Changing a nanobody against a DUF2188 protein

The target was a DUF2188 domain-containing protein from Verrucomicrobiota.

Target sequence: MTTLIEIRPHRGGWQCYEGKGVAPYFIEADAKGSAIDYATNRMKGRTGEIRVYDAAGAIERTIAFDGCR

Starting nanobody, numbered sequentially along the chain: QVQLQESGGGLVQAGGSLRLSCAASGRTSSILKMGWFRQAPGKEREFVAAIRWYSGSTKYVDSVKGRFTISRDNSKNTVYLEMNSLKPEDTAVYYCGAQVDFTPFNSRPENYDYWGQGTQVTVSS

In silico complex, binder last:
Amino acid sequence: MTTLIEIRPHRGGWQCYEGKGVAPYFIEADAKGSAIDYATNRMKGRTGEIRVYDAAGAIERTIAFDGCR
Amino acid sequence: QVQLQESGGGLVQAGGSLRLSCAASGRTSSILKMGWFRQAPGKEREFVAAIRWYSGSTKYVDSVKGRFTISRDNSKNTVYLEMNSLKPEDTAVYYCGAQVDFTPFNSRPENYDYWGQGTQVTVSS
Repeated sequence: MTTLIEIRPHRGGWQCYEGKGVAPYFIEADAKGSAIDYATNRMKGRTGEIRVYDAAGAIERTIAFDGCR
Repeated sequence: QVQLQESGGGLVQAGGSLRLSCAASGRTSSILKMGWFRQAPGKEREFVAAIRWYSGSTKYVDSVKGRFTISRDNSKNTVYLEMNSLKPEDTAVYYCGAQVDFTPFNSRPENYDYWGQGTQVTVSS
């Protein structure tokens, strides 16, 4: 099973989504970094990817995880 | 477990430059943040710079802003500290640290889980 976490800009902050569910929203200083750290920590021991989107809705970055490590 | 190994320290004249490296090995996929600290004789270990491993966001102590640059190469599991315009007051043992837990992105040494053994930087006047 693979886990997908999406991180999108939203109303001055950064919103995480996991599968069909809504995950935490970050609005503090460096909200994008906090969202990526949250998603990365959640991916420990899992297989999947994190997709980070830009303001235009395009994928800016994908971070892949191999749960075997 | 994560192992950290610093290199690149040495003796340099004031105004000079050095580049420190910190290579990480072991369970490097668990690293969330890396940082540089320094300790001069008779002083507490002091925050210098930190970087979020995946996002690349950086943080610096005010005294090094504009002179030092922290960077990373995730393909080599290595963090760098490029030190320019060095001053005698930059003289210290420089330590690399790594955070593997989701904690606030701050300058507190107690939030770093693994440490290297340090590398000496000496800046002569």

All structures and outcomes here are computer predictions, not measurements, and real binding may differ.

The first mutant carried Q99P in the binder's CDR3. The starting design, its parent, had no reliable placement on the target, so Q99 had no known partners. The mutant was predicted to engage the target less tightly than the parent. It had no reliable placement either, leaving no contacts to explain the decline, and the change was dropped.

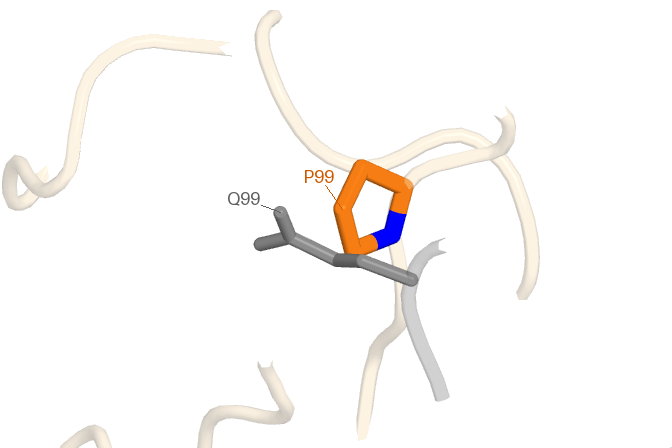
Binder change Q99P, with no target residue near enough to draw; close-ups show old side chains in gray, new ones in orange and target residues in blue. Dashes in these pictures mark polar contacts in a single prediction; a bond that most other predictions lack is treated as absent in the text.

Another mutant combined S30H and L32M in CDR1 with Y54F in CDR2, again with no established contacts for the old residues. The predicted effect on binding was an impairment. The complex remained uncertain and no single change could be blamed, so the starting design stayed the parent.

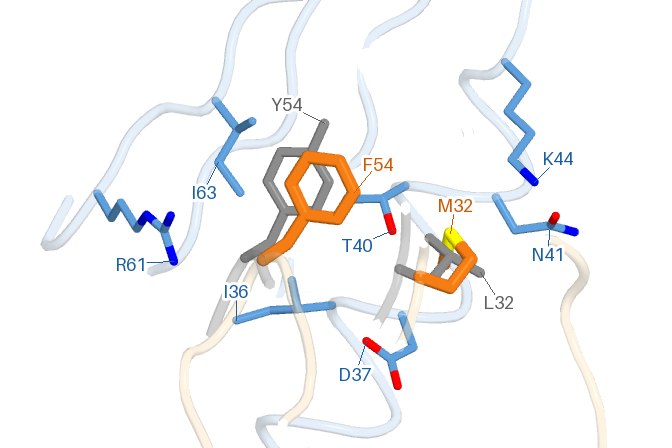
Y54F and L32M, with target residues including I36, T40, N41 and R61.

Y54I replaced the same CDR2 tyrosine, whose partners were unknown, with a branched aliphatic residue. With this change, binding was expected to strengthen greatly. The binder now took up a well-defined position, with I54 against I36 and T40 of the target's helix and a backbone hydrogen bond to R61 on a target strand. A compact nonpolar side chain probably suited this patch better than a large phenolic ring. This mutant became the parent.

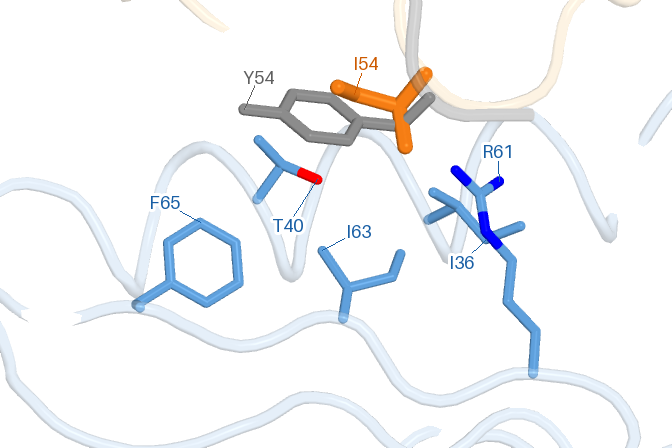
Y54I, with target residues I36, T40, R61, I63 and F65.

R52T shortened a CDR2 arginine that formed salt bridges with the target's D30 and D37, hydrogen-bonded to its S34 and lay along its G33, S34 and D37. The prediction amounted to a large loss for binding, and the change was discarded. The model could no longer place the binder with confidence. Threonine has neither the charge nor the reach to join two carboxylates, which suggests that R52 anchored the complex.

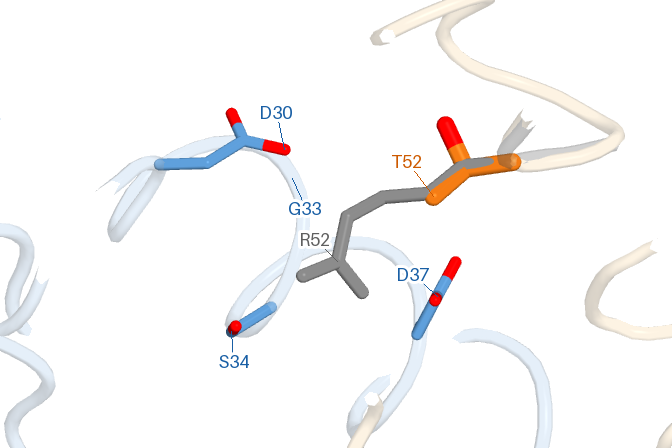
R52T overlaid on the parent's pose, with target residues D30, G33, S34 and D37.

S30E, S57Y and P104H came together, one in each CDR. The binder's S30 had a backbone hydrogen bond with target K44, S57 hydrogen-bonded to target D30, and P104 had no lasting contact. The mutant was predicted to bind much worse and was set aside. It had no dependable binding position. Tyrosine may have been too bulky to replace serine beside the target's D30, but the three effects could not be separated.

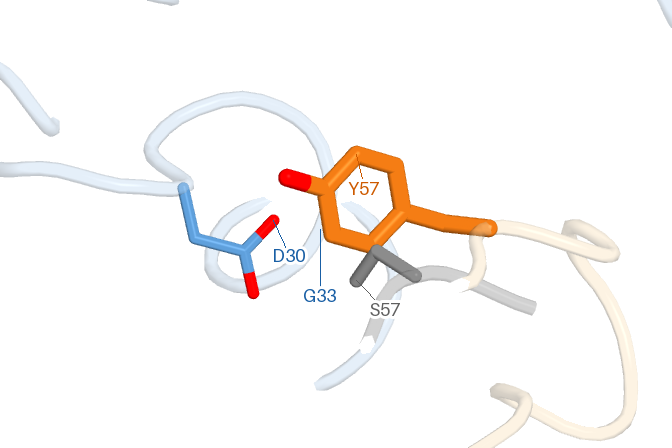
S57Y, with target residues D30 and G33.

S29Y in CDR1 was joined by Q99N and N106F in CDR3. None of the old residues touched the target consistently. By the model's reckoning, this mutant was a stronger binder than the parent. Y29 rested against target R69, F106 grazed target D30, and N99 made no stable contact. The two rings may have added useful surface at the edges of the interface, though no change could take individual credit. All three were carried forward.

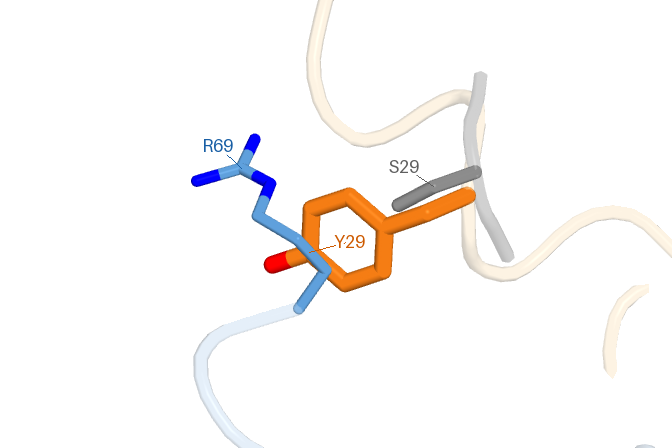
S29Y, with target residue R69.

S107D put a negative charge in CDR3, where the serine had no regular partner on the target. The binder bearing it was predicted to hold the target more tightly than the parent did. D107 had no regular partner either, so the contacts did not account for the gain. An effect on the loop's shape was possible but unproven. The change was kept.

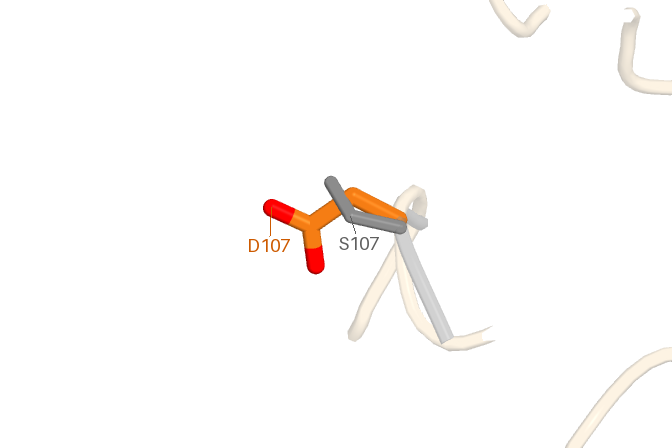
S107D, with no target residue near enough to draw.

S55T added a methyl group to a CDR2 serine that sat against target I36. The forecast for binding was a setback, and the parent kept its serine. T55 still touched I36, so no lost contact explained the result. Space beside the helix may have been too tight for a branched side chain.

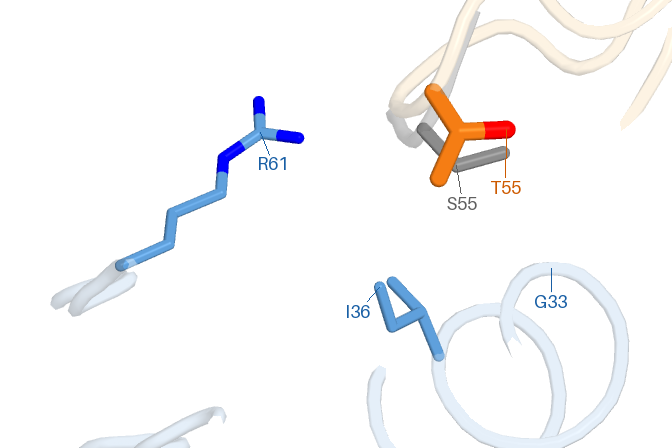
S55T, with target residues G33, I36 and R61.

The next mutant combined S30N in CDR1 with V100N and F102K in CDR3. The binder's S30 and V100 each had a backbone hydrogen bond with target K44, while F102 nestled among the target's F26, S34, D37, Y38 and N41. With these changes, binding was expected to weaken sharply, and none was retained. No credible arrangement of the complex emerged. Trading a well-packed ring for a charged lysine was a plausible cause, although the other changes could have contributed.

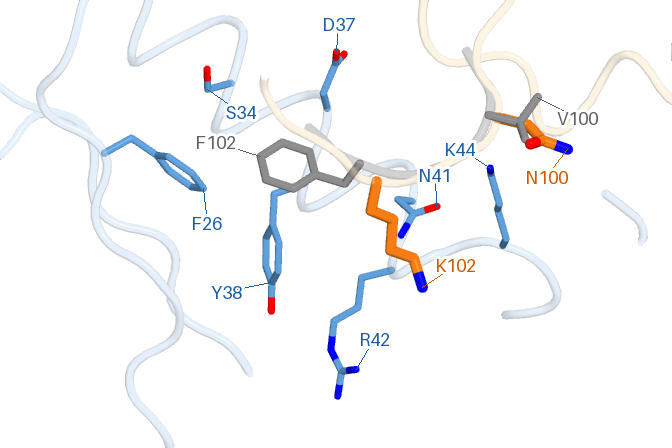
F102K and V100N overlaid on the parent's pose, with target residues including F26, Y38, N41 and K44.

I54F brought an aromatic ring to CDR2, where the parent's isoleucine touched target I36 and had a backbone hydrogen bond with target R61. In the model's view, this was a loss for binding. F54 kept the hydrogen bond but leaned on T40 instead of I36. As with the original tyrosine, a flat ring seemed to fit less well than isoleucine, even without the hydroxyl. I54 stayed.

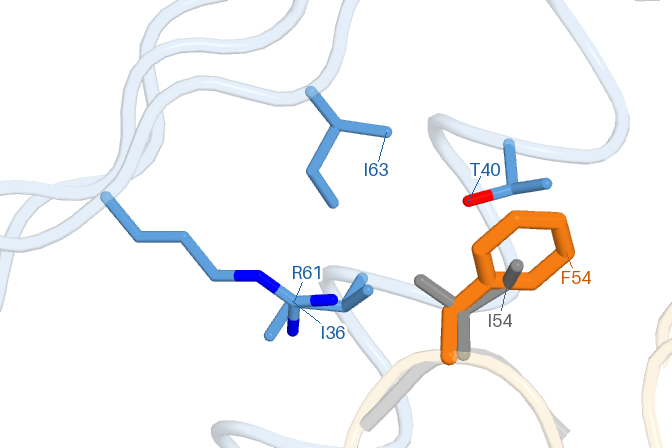
I54F, with target residues I36, T40, R61 and I63.

F102Y added a hydroxyl to the CDR3 ring that contacted the target's F26, S34, D37, Y38 and N41. This mutant was predicted to bind worse and was not taken forward. Y102 still met D37, Y38 and N41 but lost F26 and S34. The site probably had little room for a polar group at the ring's tip, forcing the side chain to shift.

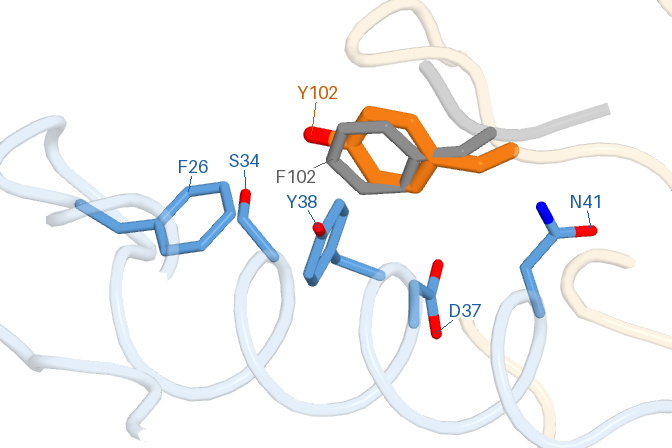
F102Y, with target residues F26, S34, D37, Y38 and N41.

S57P replaced the CDR2 serine that hydrogen-bonded to target D30. The model rated this mutant a far weaker binder than the parent, and it was rejected. P57 touched D30 but could not donate a hydrogen bond. Elsewhere, the binder's L32 gained contact with target D37 and its D101 formed a salt bridge with target K44, while its S30 lost the backbone bond to K44 and its R52 stopped packing against D37. Proline's rigidity and missing hydroxyl likely unsettled the wider interface.

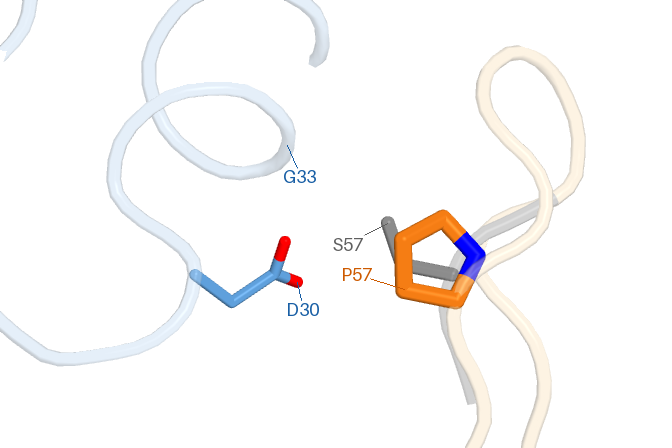
S57P, with target residues D30 and G33.

Y29S and K33P in CDR1 were combined with I54V in CDR2. The binder's Y29 lay against target R69, its K33 formed a salt bridge with target D37, and its I54 contacted target I36 and R61. The mutant was predicted to engage the target far less tightly than the parent, which was retained. S29 and V54 kept their predecessors' partners, P33 only brushed D37, and the binder's L32 gained contact with D37. The lost salt bridge, a backbone distorted by proline or the smaller side chains might each have mattered.

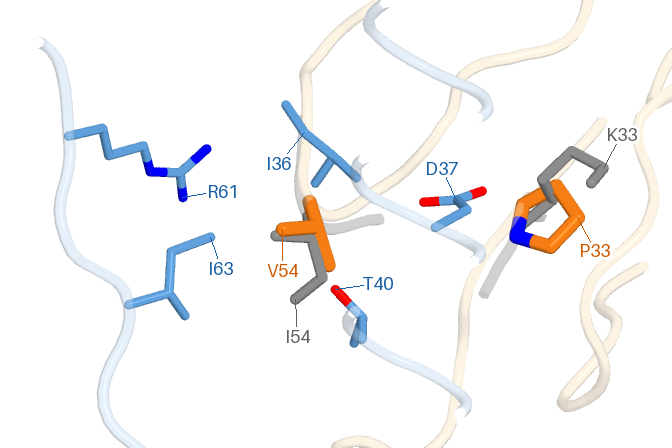
I54V and K33P, with target residues I36, D37, T40, R61 and I63.

S55R put a long, positive side chain in place of the CDR2 serine beside target I36. The computed effect on binding was a severe impairment. R55 made a salt bridge with the target's D30 and touched its G33 and K32, but that brought it close to the lysine's positive charge. The backbone bond between binder I54 and target R61 also disappeared. Repulsion and crowding apparently outweighed the new ion pair and, as with threonine, the smaller serine was kept.

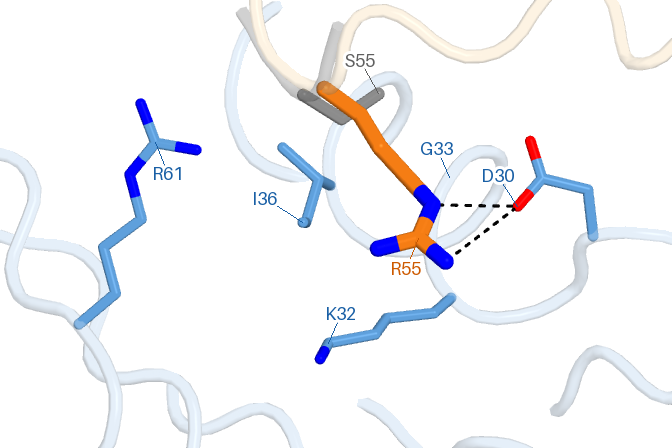
S55R, with target residues D30, K32, G33, I36 and R61.

F102V swapped the CDR3 ring, which touched the target's F26, S34, D37, Y38 and N41, for a small hydrophobic side chain. Binding was expected to weaken greatly, and the change was dropped. V102 reached only N41, and a new contact between binder L32 and target D37 did not compensate. Valine was probably too short to fill the site.

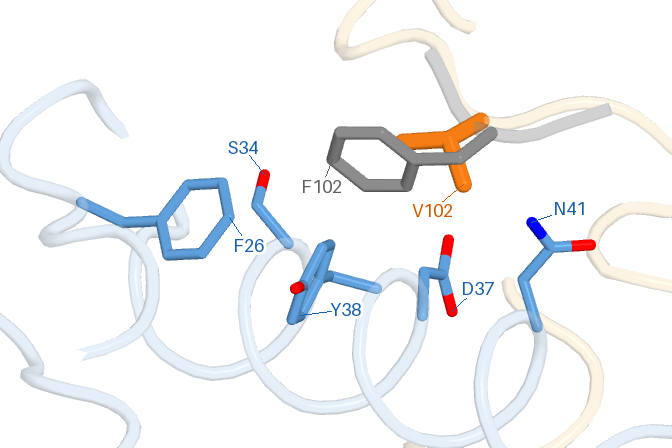
F102V, with target residues F26, S34, D37, Y38 and N41.

S57G in CDR2 came with V100W and F102E in CDR3. In the parent, S57 hydrogen-bonded to target D30, V100 had a backbone bond with target K44, and F102 occupied the site by target F26 and Y38. The model saw a major loss for binding, so the parent stood. The mutant's position on the target was unresolved. Glycine removed a hydroxyl, tryptophan added bulk and glutamate put negative charge near target D37, and any of these might have done the damage.

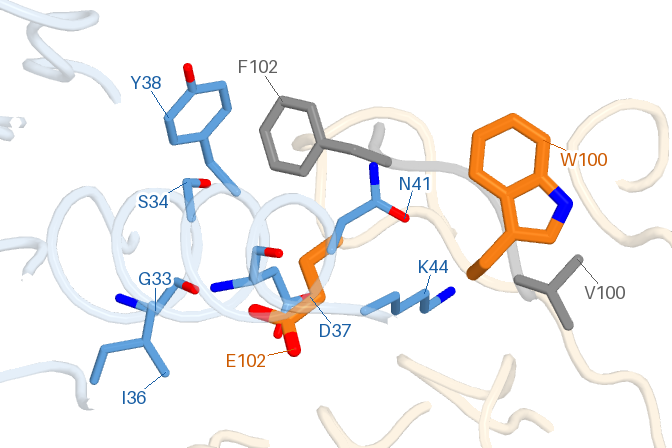
F102E and V100W overlaid on the parent's pose, with target residues including D37, Y38, N41 and K44.

F102L placed leucine in CDR3 where phenylalanine met the target's F26, S34, D37, Y38 and N41. This mutant was predicted to bind much worse and was discarded. L102 held on to only D37 and Y38. Together with the valine and tyrosine results, this suggested that the site needed a broad, unsubstituted ring, and that hydrophobicity alone was not enough.

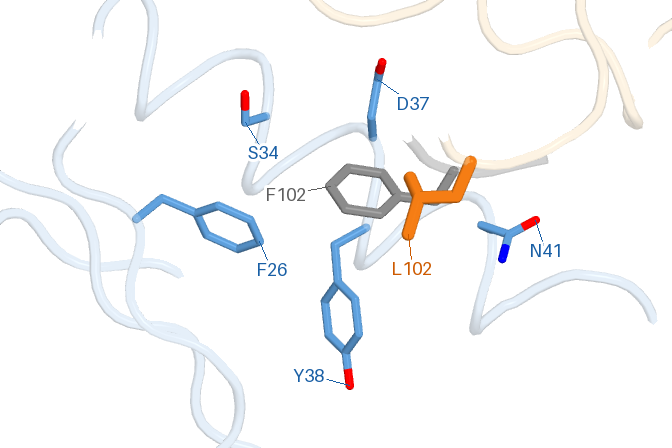
F102L, with target residues F26, S34, D37, Y38 and N41.

W53L reduced a CDR2 tryptophan that had no persistent contact with the target. By the model's reckoning, the mutant was a stronger binder than the parent, and the change was kept. L53 had no persistent contact either, and the salt bridge between binder K33 and target D37 was lost, so the contacts did not explain the gain. A smaller residue between R52 and I54 may have let the loop settle more comfortably.

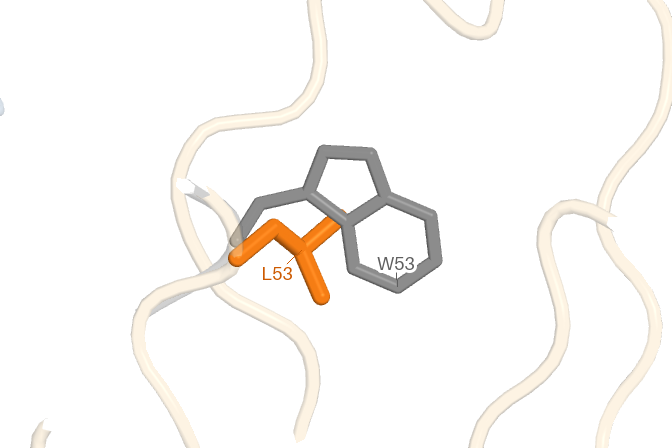
W53L, with no target residue near enough to draw.

That mutant was the best design overall, carrying S29Y, W53L, Y54I, Q99N, N106F and S107D. It had a confidently modelled interface and was predicted to bind far better than the starting nanobody.

Final sequence: QVQLQESGGGLVQAGGSLRLSCAASGRTYSILKMGWFRQAPGKEREFVAAIRLISGSTKYVDSVKGRFTISRDNSKNTVYLEMNSLKPEDTAVYYCGANVDFTPFFDRPENYDYWGQGTQVTVSS

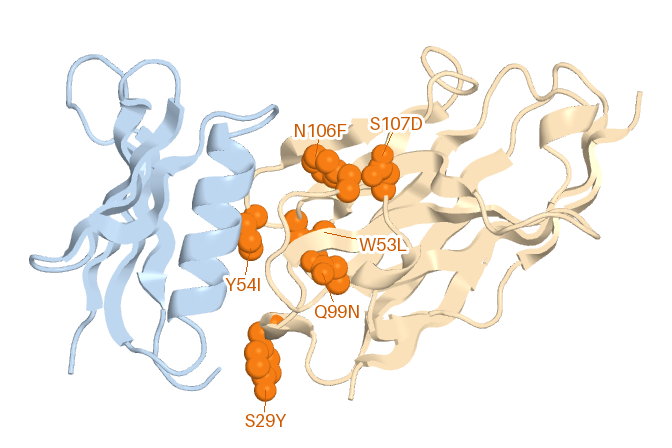
The final complex, with the target in pale blue, the binder in pale orange and side chains that differ from the start as orange spheres.

For this target, the predictions favored a binder that gripped the helix from G33 to N41 with both CDR2 and CDR3. In CDR2, that meant arginine at 52 to pair with the target's D30 and D37, and isoleucine at 54 to cover its I36 and T40 beside a backbone bond to its R61. Serine suited both 55, where space seemed limited, and 57, where it hydrogen-bonded to target D30. In CDR3, position 102 called for phenylalanine, which reached the target's F26, S34, D37, Y38 and N41 as no tested replacement did.

Around that core, the binder's S30 and V100 made backbone bonds with target K44, its L32 lay against target T40 and N41, and its Y29 and F106 touched target R69 and D30, respectively. None of these was tested alone. Leucine at 53 and aspartate at 107 were favored without steady contact, and the salt bridge from binder K33 proved dispensable in the final model.

The predictions argued against trading R52 for a short neutral residue, placing an aromatic ring at 54, enlarging 55 or giving it a positive charge near target K32, putting proline at 57, and making 102 smaller or more polar.